# Reviewing a minibinder against a Desulfovibrionaceae toxin

The target surface that this binder covers is mostly helical. It holds a hydrophobic pocket with arginines around it and, nearby, a patch of leucine and tyrosine side chains at the C-terminal end. The target is a toxin from Desulfovibrionaceae, possibly a single domain of it, and the binder has 75 residues. All structures and binding effects described here come from computation, not experiment.

Target sequence: MTPEQLANSYLAALWDGILPVNPIKFANAIGLQVIPEESLQGCNRSGEYREGVIAFNPGHHSNRTRFTVAHELGHHALQHGPSARETHSFGYSWKEQQANEFAASLIMPREAITQLLSEGVTNLNDMARSFGVSPRAMEIRLERLGYL

Starting binder: RKLTRKQRERLRRRAARQRARELGLPPAAARNVVVADSAIEYMLYLGDGDDDDFSDGDSLEAAQARLEERLRRRQ

Computed backbone of the complex, before any changes:
């Protein structure tokens, strides 16, 4: 199962259909706690996945937190285990690429993008606001889906 | 769509500094940390590309025009 297919299974099972997608609801629904962690702010780290917990940086904007929580949920859903001890040469490894794909697919679902486009919502800034992401994040997603 | 070399290098240095902190290395060691494309992609998804260094030849206006062209072709 690809990261997108897995994200789609989460959406099919748990999503209420309301944009922006709230990955905290998905994490809570499968028994993970999502908590703010001040120590992440001190070192300017965005998030961490560990033993039933997703921690996020409370000093970051909601757009950042949305992707961060989805990314860490991706590590859980993809059964990556604790990633804090990945090797230095692989710290940004295949596992990170997979978690990025999961997160992007979860918070910017292909089906929701298709629906917005069919309704005539084609302004990139408007789409980005609908998904709660930056315009650049929206561009990357659209490129990956073949729209750019 | 594509980062300039300066933008990519800036994000790479930021990622390297963050990774060095996570590994407990001194700040000077960050220049020796390998940063993969997935880390750059993660930072872009977070919005770390919205400062003045992001004004290269691939503007939001150009991306908007490309989207509209692609939608015409699919119809």
């Amino acid at each position: 199962m690809t990261p997108e297919q897995l994200a789609n299974s989460y959406l099919a099972a748990l999503w209420d259909g309301i944009l922006p997608v709230n990955p905290i609801k998905f994490a809570n629904a499968i028994g993970l706690q999502v908590i703010p962690e001040e120590s992440l702010q001190g070192c300017n780290r965005s998030g961490e996945y560990r033993e039933g917990v997703i921690a996020f940086n409370p000093g970051h904007h909601s757009n950042r937190t949305r992707f961060t929580v989805a990314h860490e949920l991706g590590h859980h859903a993809l059964q990556h285990g604790p990633s804090a001890r990945e090797t230095h040469s692989f710290g940004y490894s295949w596992k990170e690429q997979q978690a990025n794909e999961f997160a992007a697919s979860l918070i910017m679902p292909r089906e929701a993008i298709t629906q917005l486009l069919s309704e005539g919502v084609t302004n990139l800034n408007d789409m980005a606001r609908s998904f709660g992401v930056s315009p650049r994040a929206m561009e990357i997603r659209l490129e990956r889906l073949g729209y750019l | 769509r594509k980062l300039t070399r300066k933008q990519r290098e800036r994000l790479r240095r930021r990622a390297a500094r963050q990774r060095a902190r996570e590994l407990g290395l001194p700040p000077a060691a960050a220049r020796n940390v390998v940063v993969a494309d997935s880390a750059i992609e993660y930072m872009l998804y977070l919005g770390d590309g919205d400062d003045d260094d992001f004004s290269d030849g691939d503007s939001l206006e150009a991306a908007q025009a490309r989207l509209e062209e692609r939608l015409r072709r699919r119809q």

At the start, the binder's helix 3 places Y45 in the pocket formed by target F67, A104, M108, A137 and I140. Its helix 4 runs across target L124, Y147 and L148. A script chooses the substitutions, all in the binder, and each design is made from and compared with the best design so far.

## Helix 4 and the loops

Design 1 combines L23→M, A39→S, L60→A and A63→M. Binder L23 grazes target H88, A39 has no regular partner, and L60 and A63 rest on target L124 and E139, respectively. The modelled interface deteriorates sharply, and no reliable placement emerges. Shrinking one helix 4 side chain while lengthening another may spoil the fit. The starting design stays.

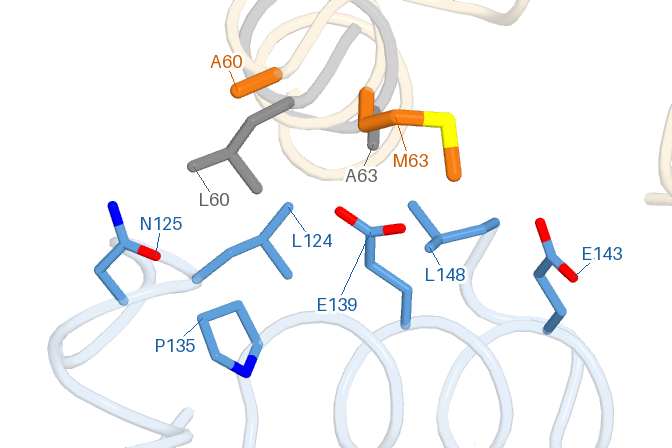
A63→M and L60→A near target L124, P135, E139 and L148, with old side chains gray, new ones orange and target residues blue. Only one of the repeated predictions is pictured each time, with dashes for its possible hydrogen bonds; some don't hold up in repeat predictions, and the text doesn't count them.

Design 2 makes the loop substitutions R1→M, A36→D, D51→E and D58→H. Binder R1 forms a salt bridge with target E143, A36 lies against target Y92, and neither aspartate has a lasting contact. The set is predicted to boost binding, and all four are carried forward. M1 lies on target I140 and E143, while D36 brushes target S93. E51 gains a salt bridge to target R136, and H58 a backbone hydrogen bond to it. Glutamate's longer reach and the new attachments to R136 plausibly help, though no single substitution can take the credit.

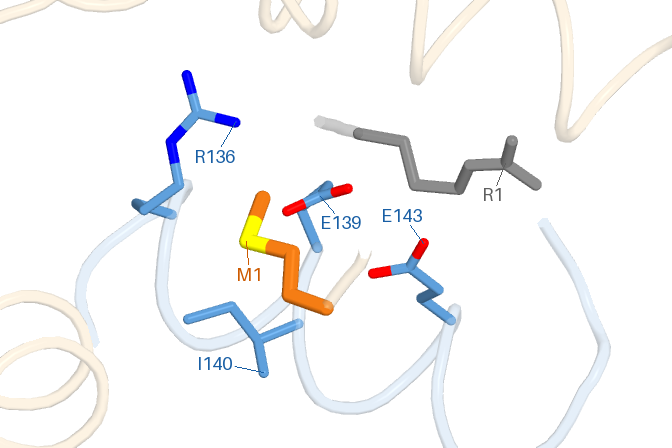
R1→M near target R136, E139, I140 and E143, with the old binder overlaid on the new pose.

Design 3 tries K2→Y, D36→S, L46→F and R70→Y. Binder K2 and D36 lightly touch target E143 and S93, L46 sits against target R64 and F67, and R70 hydrogen-bonds to the backbone of target G146 and L148. Predicted binding diminishes greatly, and the set is dropped. The binder shifts, Y2 and S36 find no partners, F46 keeps only target F67, and Y70 only target Y147. A ring may fit poorly at 46, and tyrosine does not reproduce arginine's hydrogen bonds.

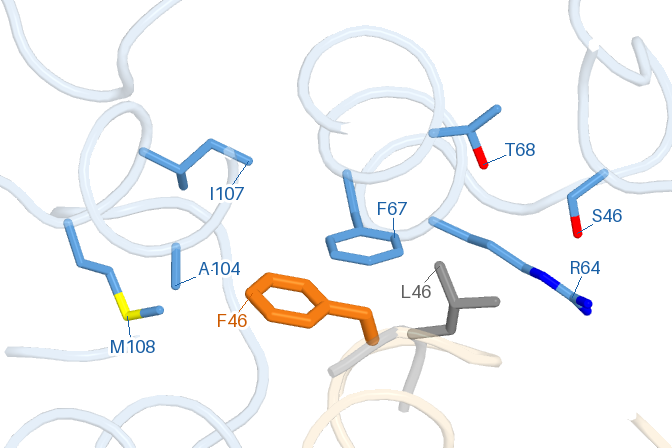
L46→F among target R64, F67, T68 and M108.

In design 4 the substitutions are E41→K, A63→V, R66→H and R70→K. Binder E41 hydrogen-bonds to target N100 and pairs with target R144. A63 skims target L124, E139 and L148, R66 leans on target L148, and R70 holds the target's C-terminal backbone. The modelled interface deteriorates, so design 2 remains the best design so far. V63 meets target E139 and L148, and H66 keeps its contact, but neither lysine retains the old polar bonds. Reversing the charge beside target R144 is a likely cost.

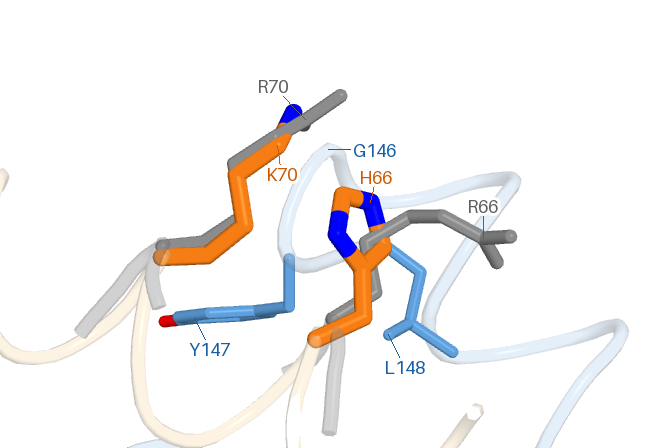
R70→K and R66→H beside target G146, Y147 and L148.

Design 5 pairs E51→N with L67→E. Binder E51 bridges to target R136, and L67 nestles against target Y147 and L148. The pair is predicted to diminish binding severely and is discarded. The binder has no dependable pose, perhaps because one substitution removes a useful charge while the other puts a charge on a hydrophobic patch.

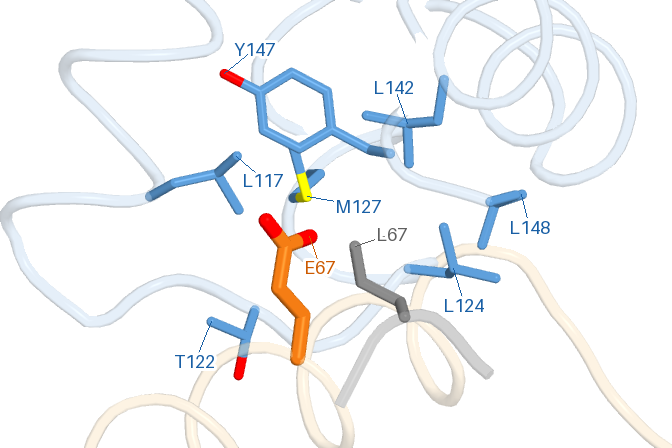
L67→E near target L124, L142, Y147 and L148, with the variant overlaid on the earlier pose.

## The pocket and the C-terminal patch

Design 6 introduces Y45→W, E51→P, L60→Y and R70→I. Binder Y45 fills the pocket, E51 pairs with target R136, L60 now covers target P135, R136 and E139, and R70 bonds to the target backbone. The modelled interface deteriorates badly, and nothing is kept. W45 reaches further, to target R141 and R144, and Y60 hydrogen-bonds to target N125. However, P51 and I70 give up their polar bonds, binder E41 loses its bond to target N100, and binder L44 leaves target R136 and I140. The larger ring may gain its contacts at its neighbours' expense.

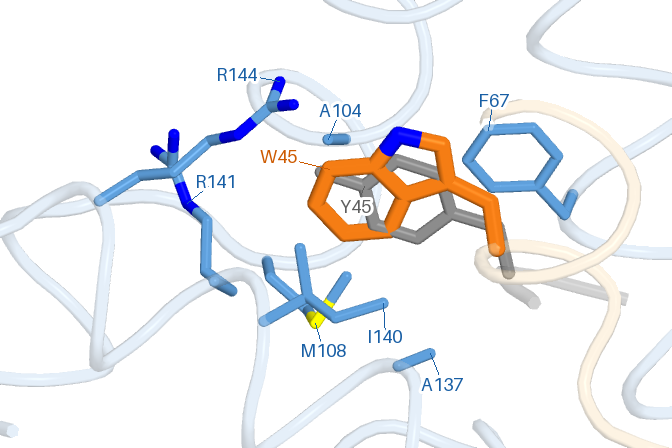
Y45→W among target F67, A104, M108, I140 and R144.

Design 7 consists of H58→D and Q64→H. Binder H58 has its backbone hydrogen bond to target R136, while Q64 bonds to the backbone of target T122 and L124. A large drop in predicted binding follows, and both are rejected. The binder moves, and neither new residue holds a contact. Since the starting design accommodates D58, suspicion falls more on H64, whose ring may not match the reach and geometry of glutamine's amide.

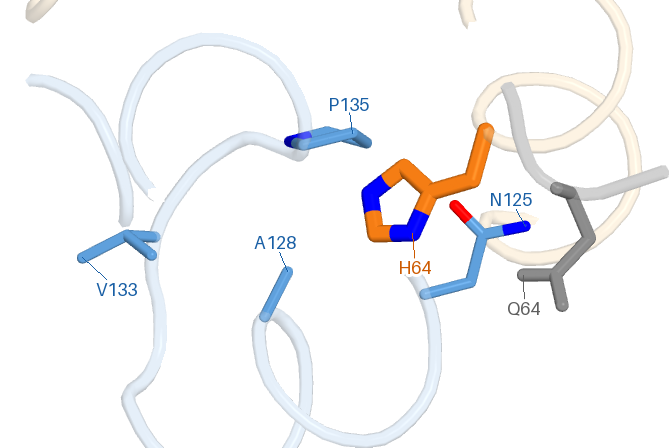
Q64→H near target N125, A128, V133 and P135, with the old binder overlaid on the new pose.

Design 8 brings together D36→S, R66→H, L67→E and R70→M. Binder D36 grazes target S93, and the other three all touch the target's C-terminal patch. Here the modelled interface deteriorates steeply, leaving design 2 in place. S36 still grazes target S93, but H66 and M70 lose contact and E67 ends up near target S62. Helix 4 appears to have left its patch, consistent with a poor tolerance for charge at binder position 67.

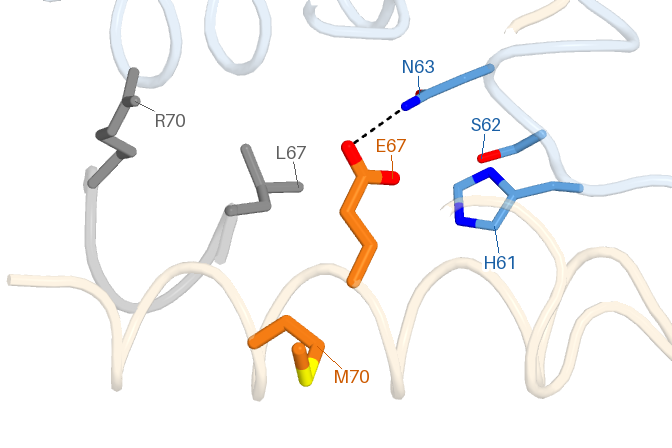
L67→E and R70→M near target H61, S62 and N63, with the old binder overlaid on the new pose.

Design 9 carries D36→E, E41→M, L44→H and D48→Y. Binder D36 is close to target S93, E41 and D48 form salt bridges with target R144 and R64, and L44 lies on target R136 and I140. These substitutions are predicted to diminish binding heavily and are not retained. No trustworthy pose results. Removing both acids while making L44 more polar probably undermines the pocket's rim.

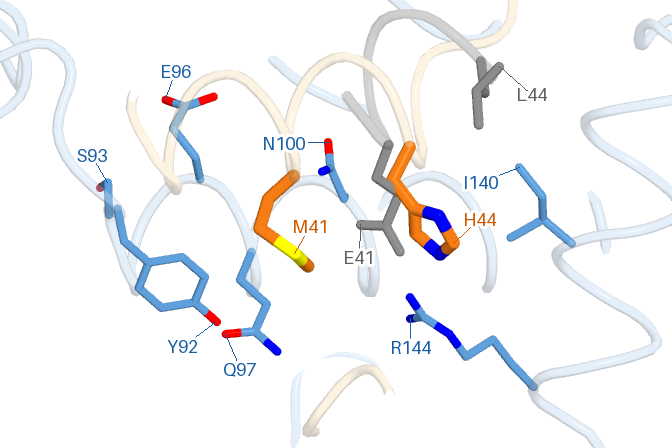
L44→H and E41→M near target N100, I140 and R144, with the variant overlaid on the earlier pose.

Design 10 tests A63→V alone, where the binder's alanine only skims target L124, E139 and L148. The modelled interface improves, making this the best design so far. V63 settles against target E139 and L148, and binder M1 gains contact with target E139 and a backbone hydrogen bond to target E143, though some other packing is lost. Valine likely fills a small gap. Its presence in design 4 shows how companions can mask a useful substitution.

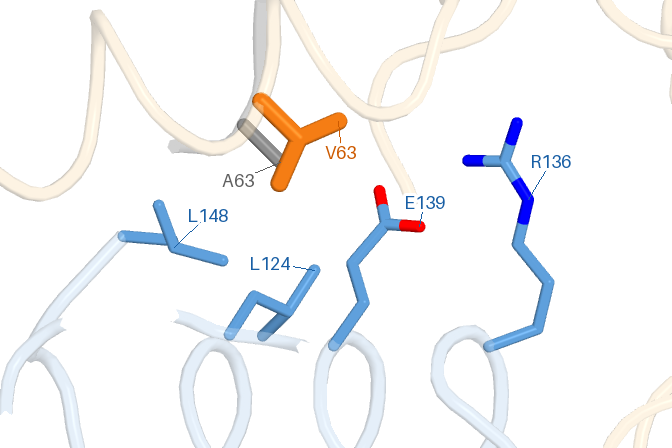
A63→V beside target L124, R136, E139 and L148.

## Helix 3 and its surroundings

Design 11 makes only Y42→L. The binder's tyrosine rests on target F67, H71 and N100. Predicted binding is essentially unchanged, and design 10 stays. Leucine keeps the contacts with target F67 and H71, suggesting that this site needs hydrophobic bulk more than a ring or a hydroxyl.

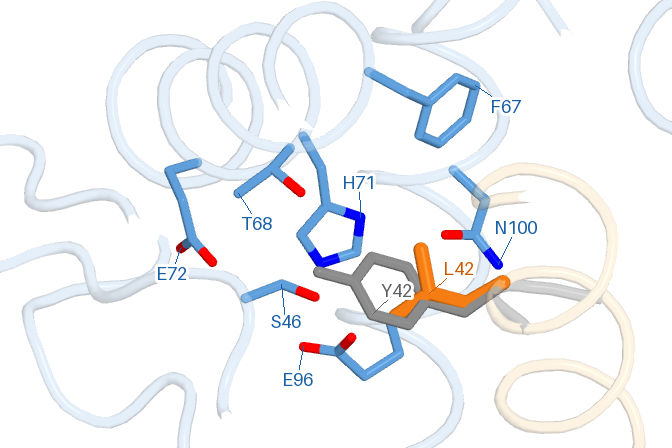
Y42→L beside target F67, H71 and N100.

Design 12 applies Y45→F, D48→G, F54→A and L60→Y. Binder Y45 occupies the pocket, D48 pairs with target R64, F54 lies along target R136, and L60 covers target P135 and R136. The modelled interface deteriorates, and the set is left behind. F45 keeps the pocket contacts apart from target N100, and Y60 adds a hydrogen bond to the backbone of target R136. G48 and A54 touch nothing consistently, and binder E51 loses its salt bridge. The weaker hold on the arginine side chains may outweigh the gain.

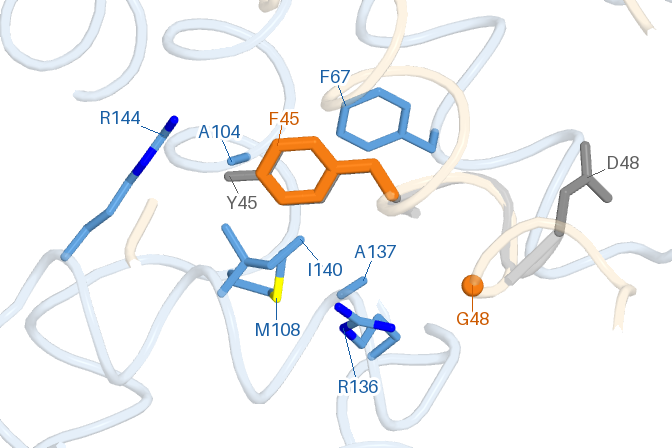
Y45→F and D48→G near target F67, M108, R136 and I140.

Design 13 contains E41→T, V63→I, R66→L and L67→Y. Binder E41 engages target N100, I140 and R144, and the other three gather around target L148. Predicted binding diminishes drastically, so none is adopted. The binder cannot be placed with confidence. Crowding on helix 4 and the missing acid at 41 are both plausible causes.

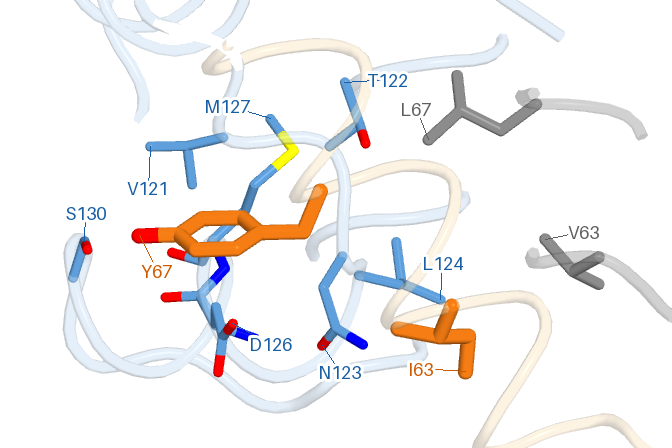
L67→Y and V63→I near target T122, L124 and M127, with the variant overlaid on the earlier pose.

For design 14, the substitutions are Y42→F, V63→L, L67→A and E68→K. Binder Y42 touches target F67, H71 and N100, V63 and L67 share target L148, and E68 brushes target T122. The modelled interface deteriorates markedly, and design 10 stands. F42 still meets target F67 and H71, but the pose changes: L63 moves to target L124, A67 scarcely reaches target L148, and K68 has no partner. The lost hydrophobic fit of helix 4 seems the likelier cause.

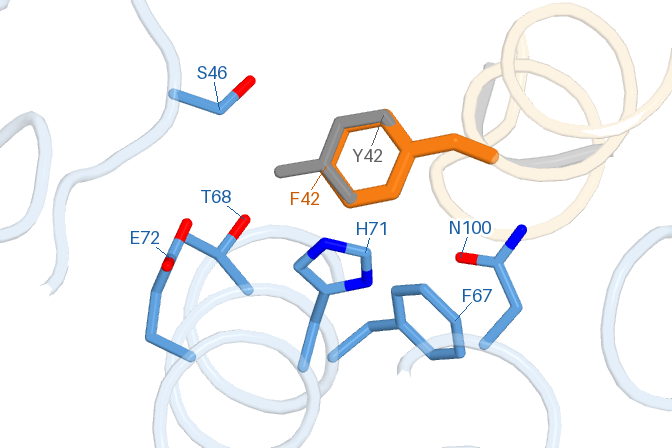
Y42→F beside target S46, F67 and H71.

Design 15 uses E22→Y, Y42→R, E51→M and L60→W. Binder E22 lies against target R45, Y42 against target F67, H71 and N100, and E51 and L60 both engage target R136. The combination is predicted to diminish binding greatly and is set aside. Y22 hydrogen-bonds to target R45, R42 forms salt bridges with target E72 and E96, and W60 spreads over more surface. Yet R42 leaves target F67, and binder M51 and H58 make no bond to target R136. Those losses may matter more than the new polar contacts, which must compete with water.

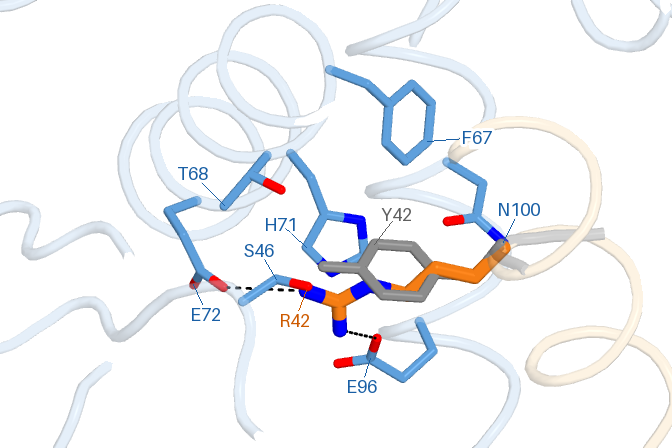
Y42→R among target F67, H71, E72 and E96.

Design 16 groups E22→K, E41→G, F54→Y and R70→G. Binder E22 and F54 rest on target R45 and R136, while E41 and R70 supply polar bonds to the pocket's rim and the target's C-terminus. The modelled interface deteriorates severely, and all four are dropped. No credible pose remains. The glycines remove bonding side chains and may loosen their helices, and K22 could repel target R45.

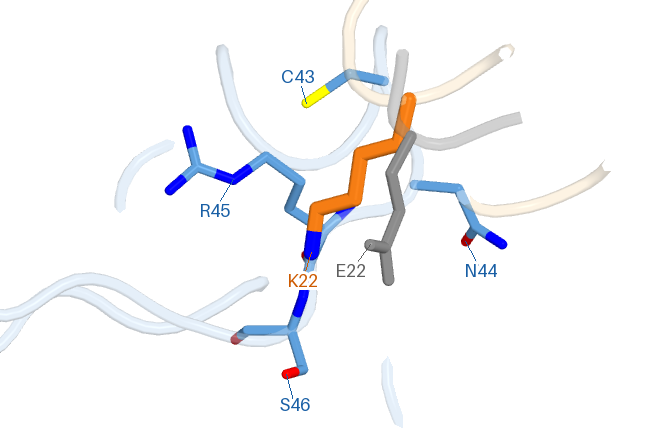
E22→K near target C43, N44, R45 and S46, with the variant overlaid on the earlier pose.

Design 17 joins R19→K with Y42→L. Binder R19 has no persistent target contact at this stage, and Y42 lies on target F67, H71 and N100. The pair is predicted to boost binding, and this becomes the best design so far. L42 keeps target F67 and H71, while K19 also lacks a partner. Because Y42→L alone is neutral, the gain seems to need K19, but the contacts do not show why.

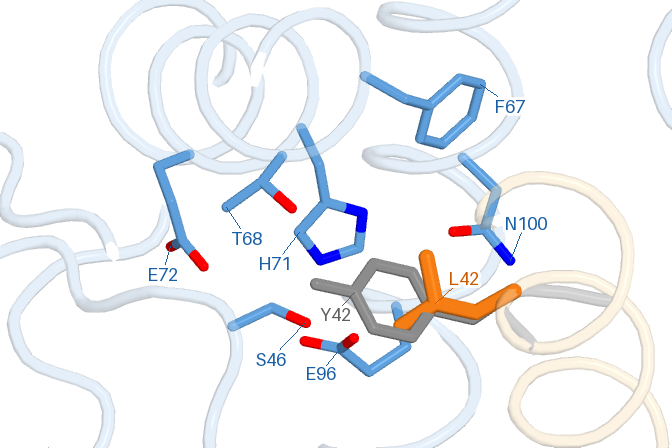
Y42→L near target F67, T68, H71 and N100.

Design 18 makes L42→I, Y45→S, E68→K and L71→Y. Binder L42 touches target F67 and H71, Y45 fills the pocket, E68 grazes target T122, and L71 sits against target L117, T122 and Y147. Predicted binding diminishes sharply, and the set is rejected. The binder finds no reliable position. Serine would leave the pocket largely empty, a likely cause, although the other substitutions may contribute.

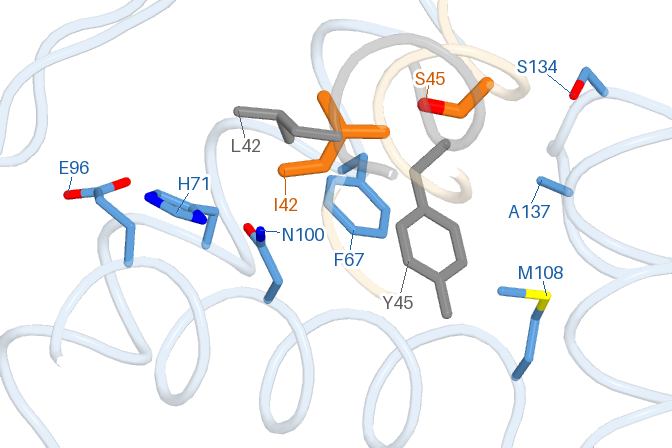
Y45→S and L42→I near target F67, H71, M108 and A137, with the variant overlaid on the earlier pose.

## The interface as a whole

Design 17 is the best overall. It carries R1→M, R19→K, A36→D, Y42→L, D51→E, D58→H and A63→V, and its confidently modelled interface is greatly improved over the start.

Final binder: MKLTRKQRERLRRRAARQKARELGLPPAAARNVVVDDSAIELMLYLGDGDEDDFSDGHSLEAVQARLEERLRRRQ

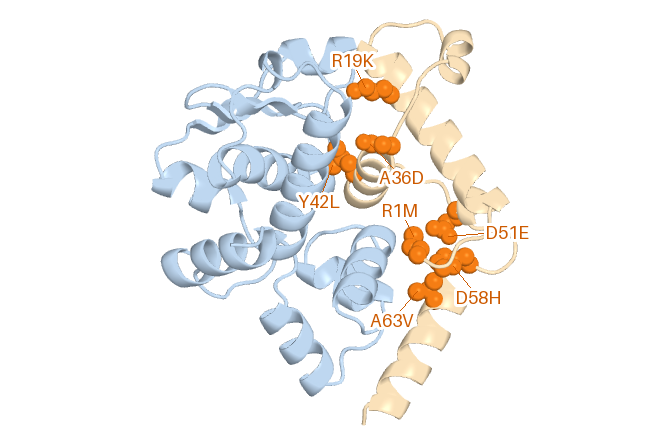
The whole final complex, with the target pale blue, the binder pale orange and side chains that differ from the start as orange spheres.

The predictions favor a binder with tyrosine at 45 in the pocket by target F67 and M108, supported by leucines at 44 and 46 and by leucine or tyrosine at 42. Around the pocket, they favor acids facing the target's arginines: binder E41 to R144, D48 to R64 and E51 to R136. Binder F54, H58 and L60 also help to hold target R136.

On helix 4, they favor a compact valine at 63 and leucines at 67 and 71 against the target's C-terminal patch. Binder Q64 and R70 supply hydrogen bonds to the target backbone on either side.

Most of these preferences rest on grouped substitutions and are tentative for any one position. The predictions argue against emptying the pocket, removing the acids around it, placing a charge at binder position 67, or trading the backbone hydrogen bonds of Q64 and R70 for other contacts. Larger rings at binder positions 45 and 60 touch more of the target, but no design carrying them improves the modelled interface.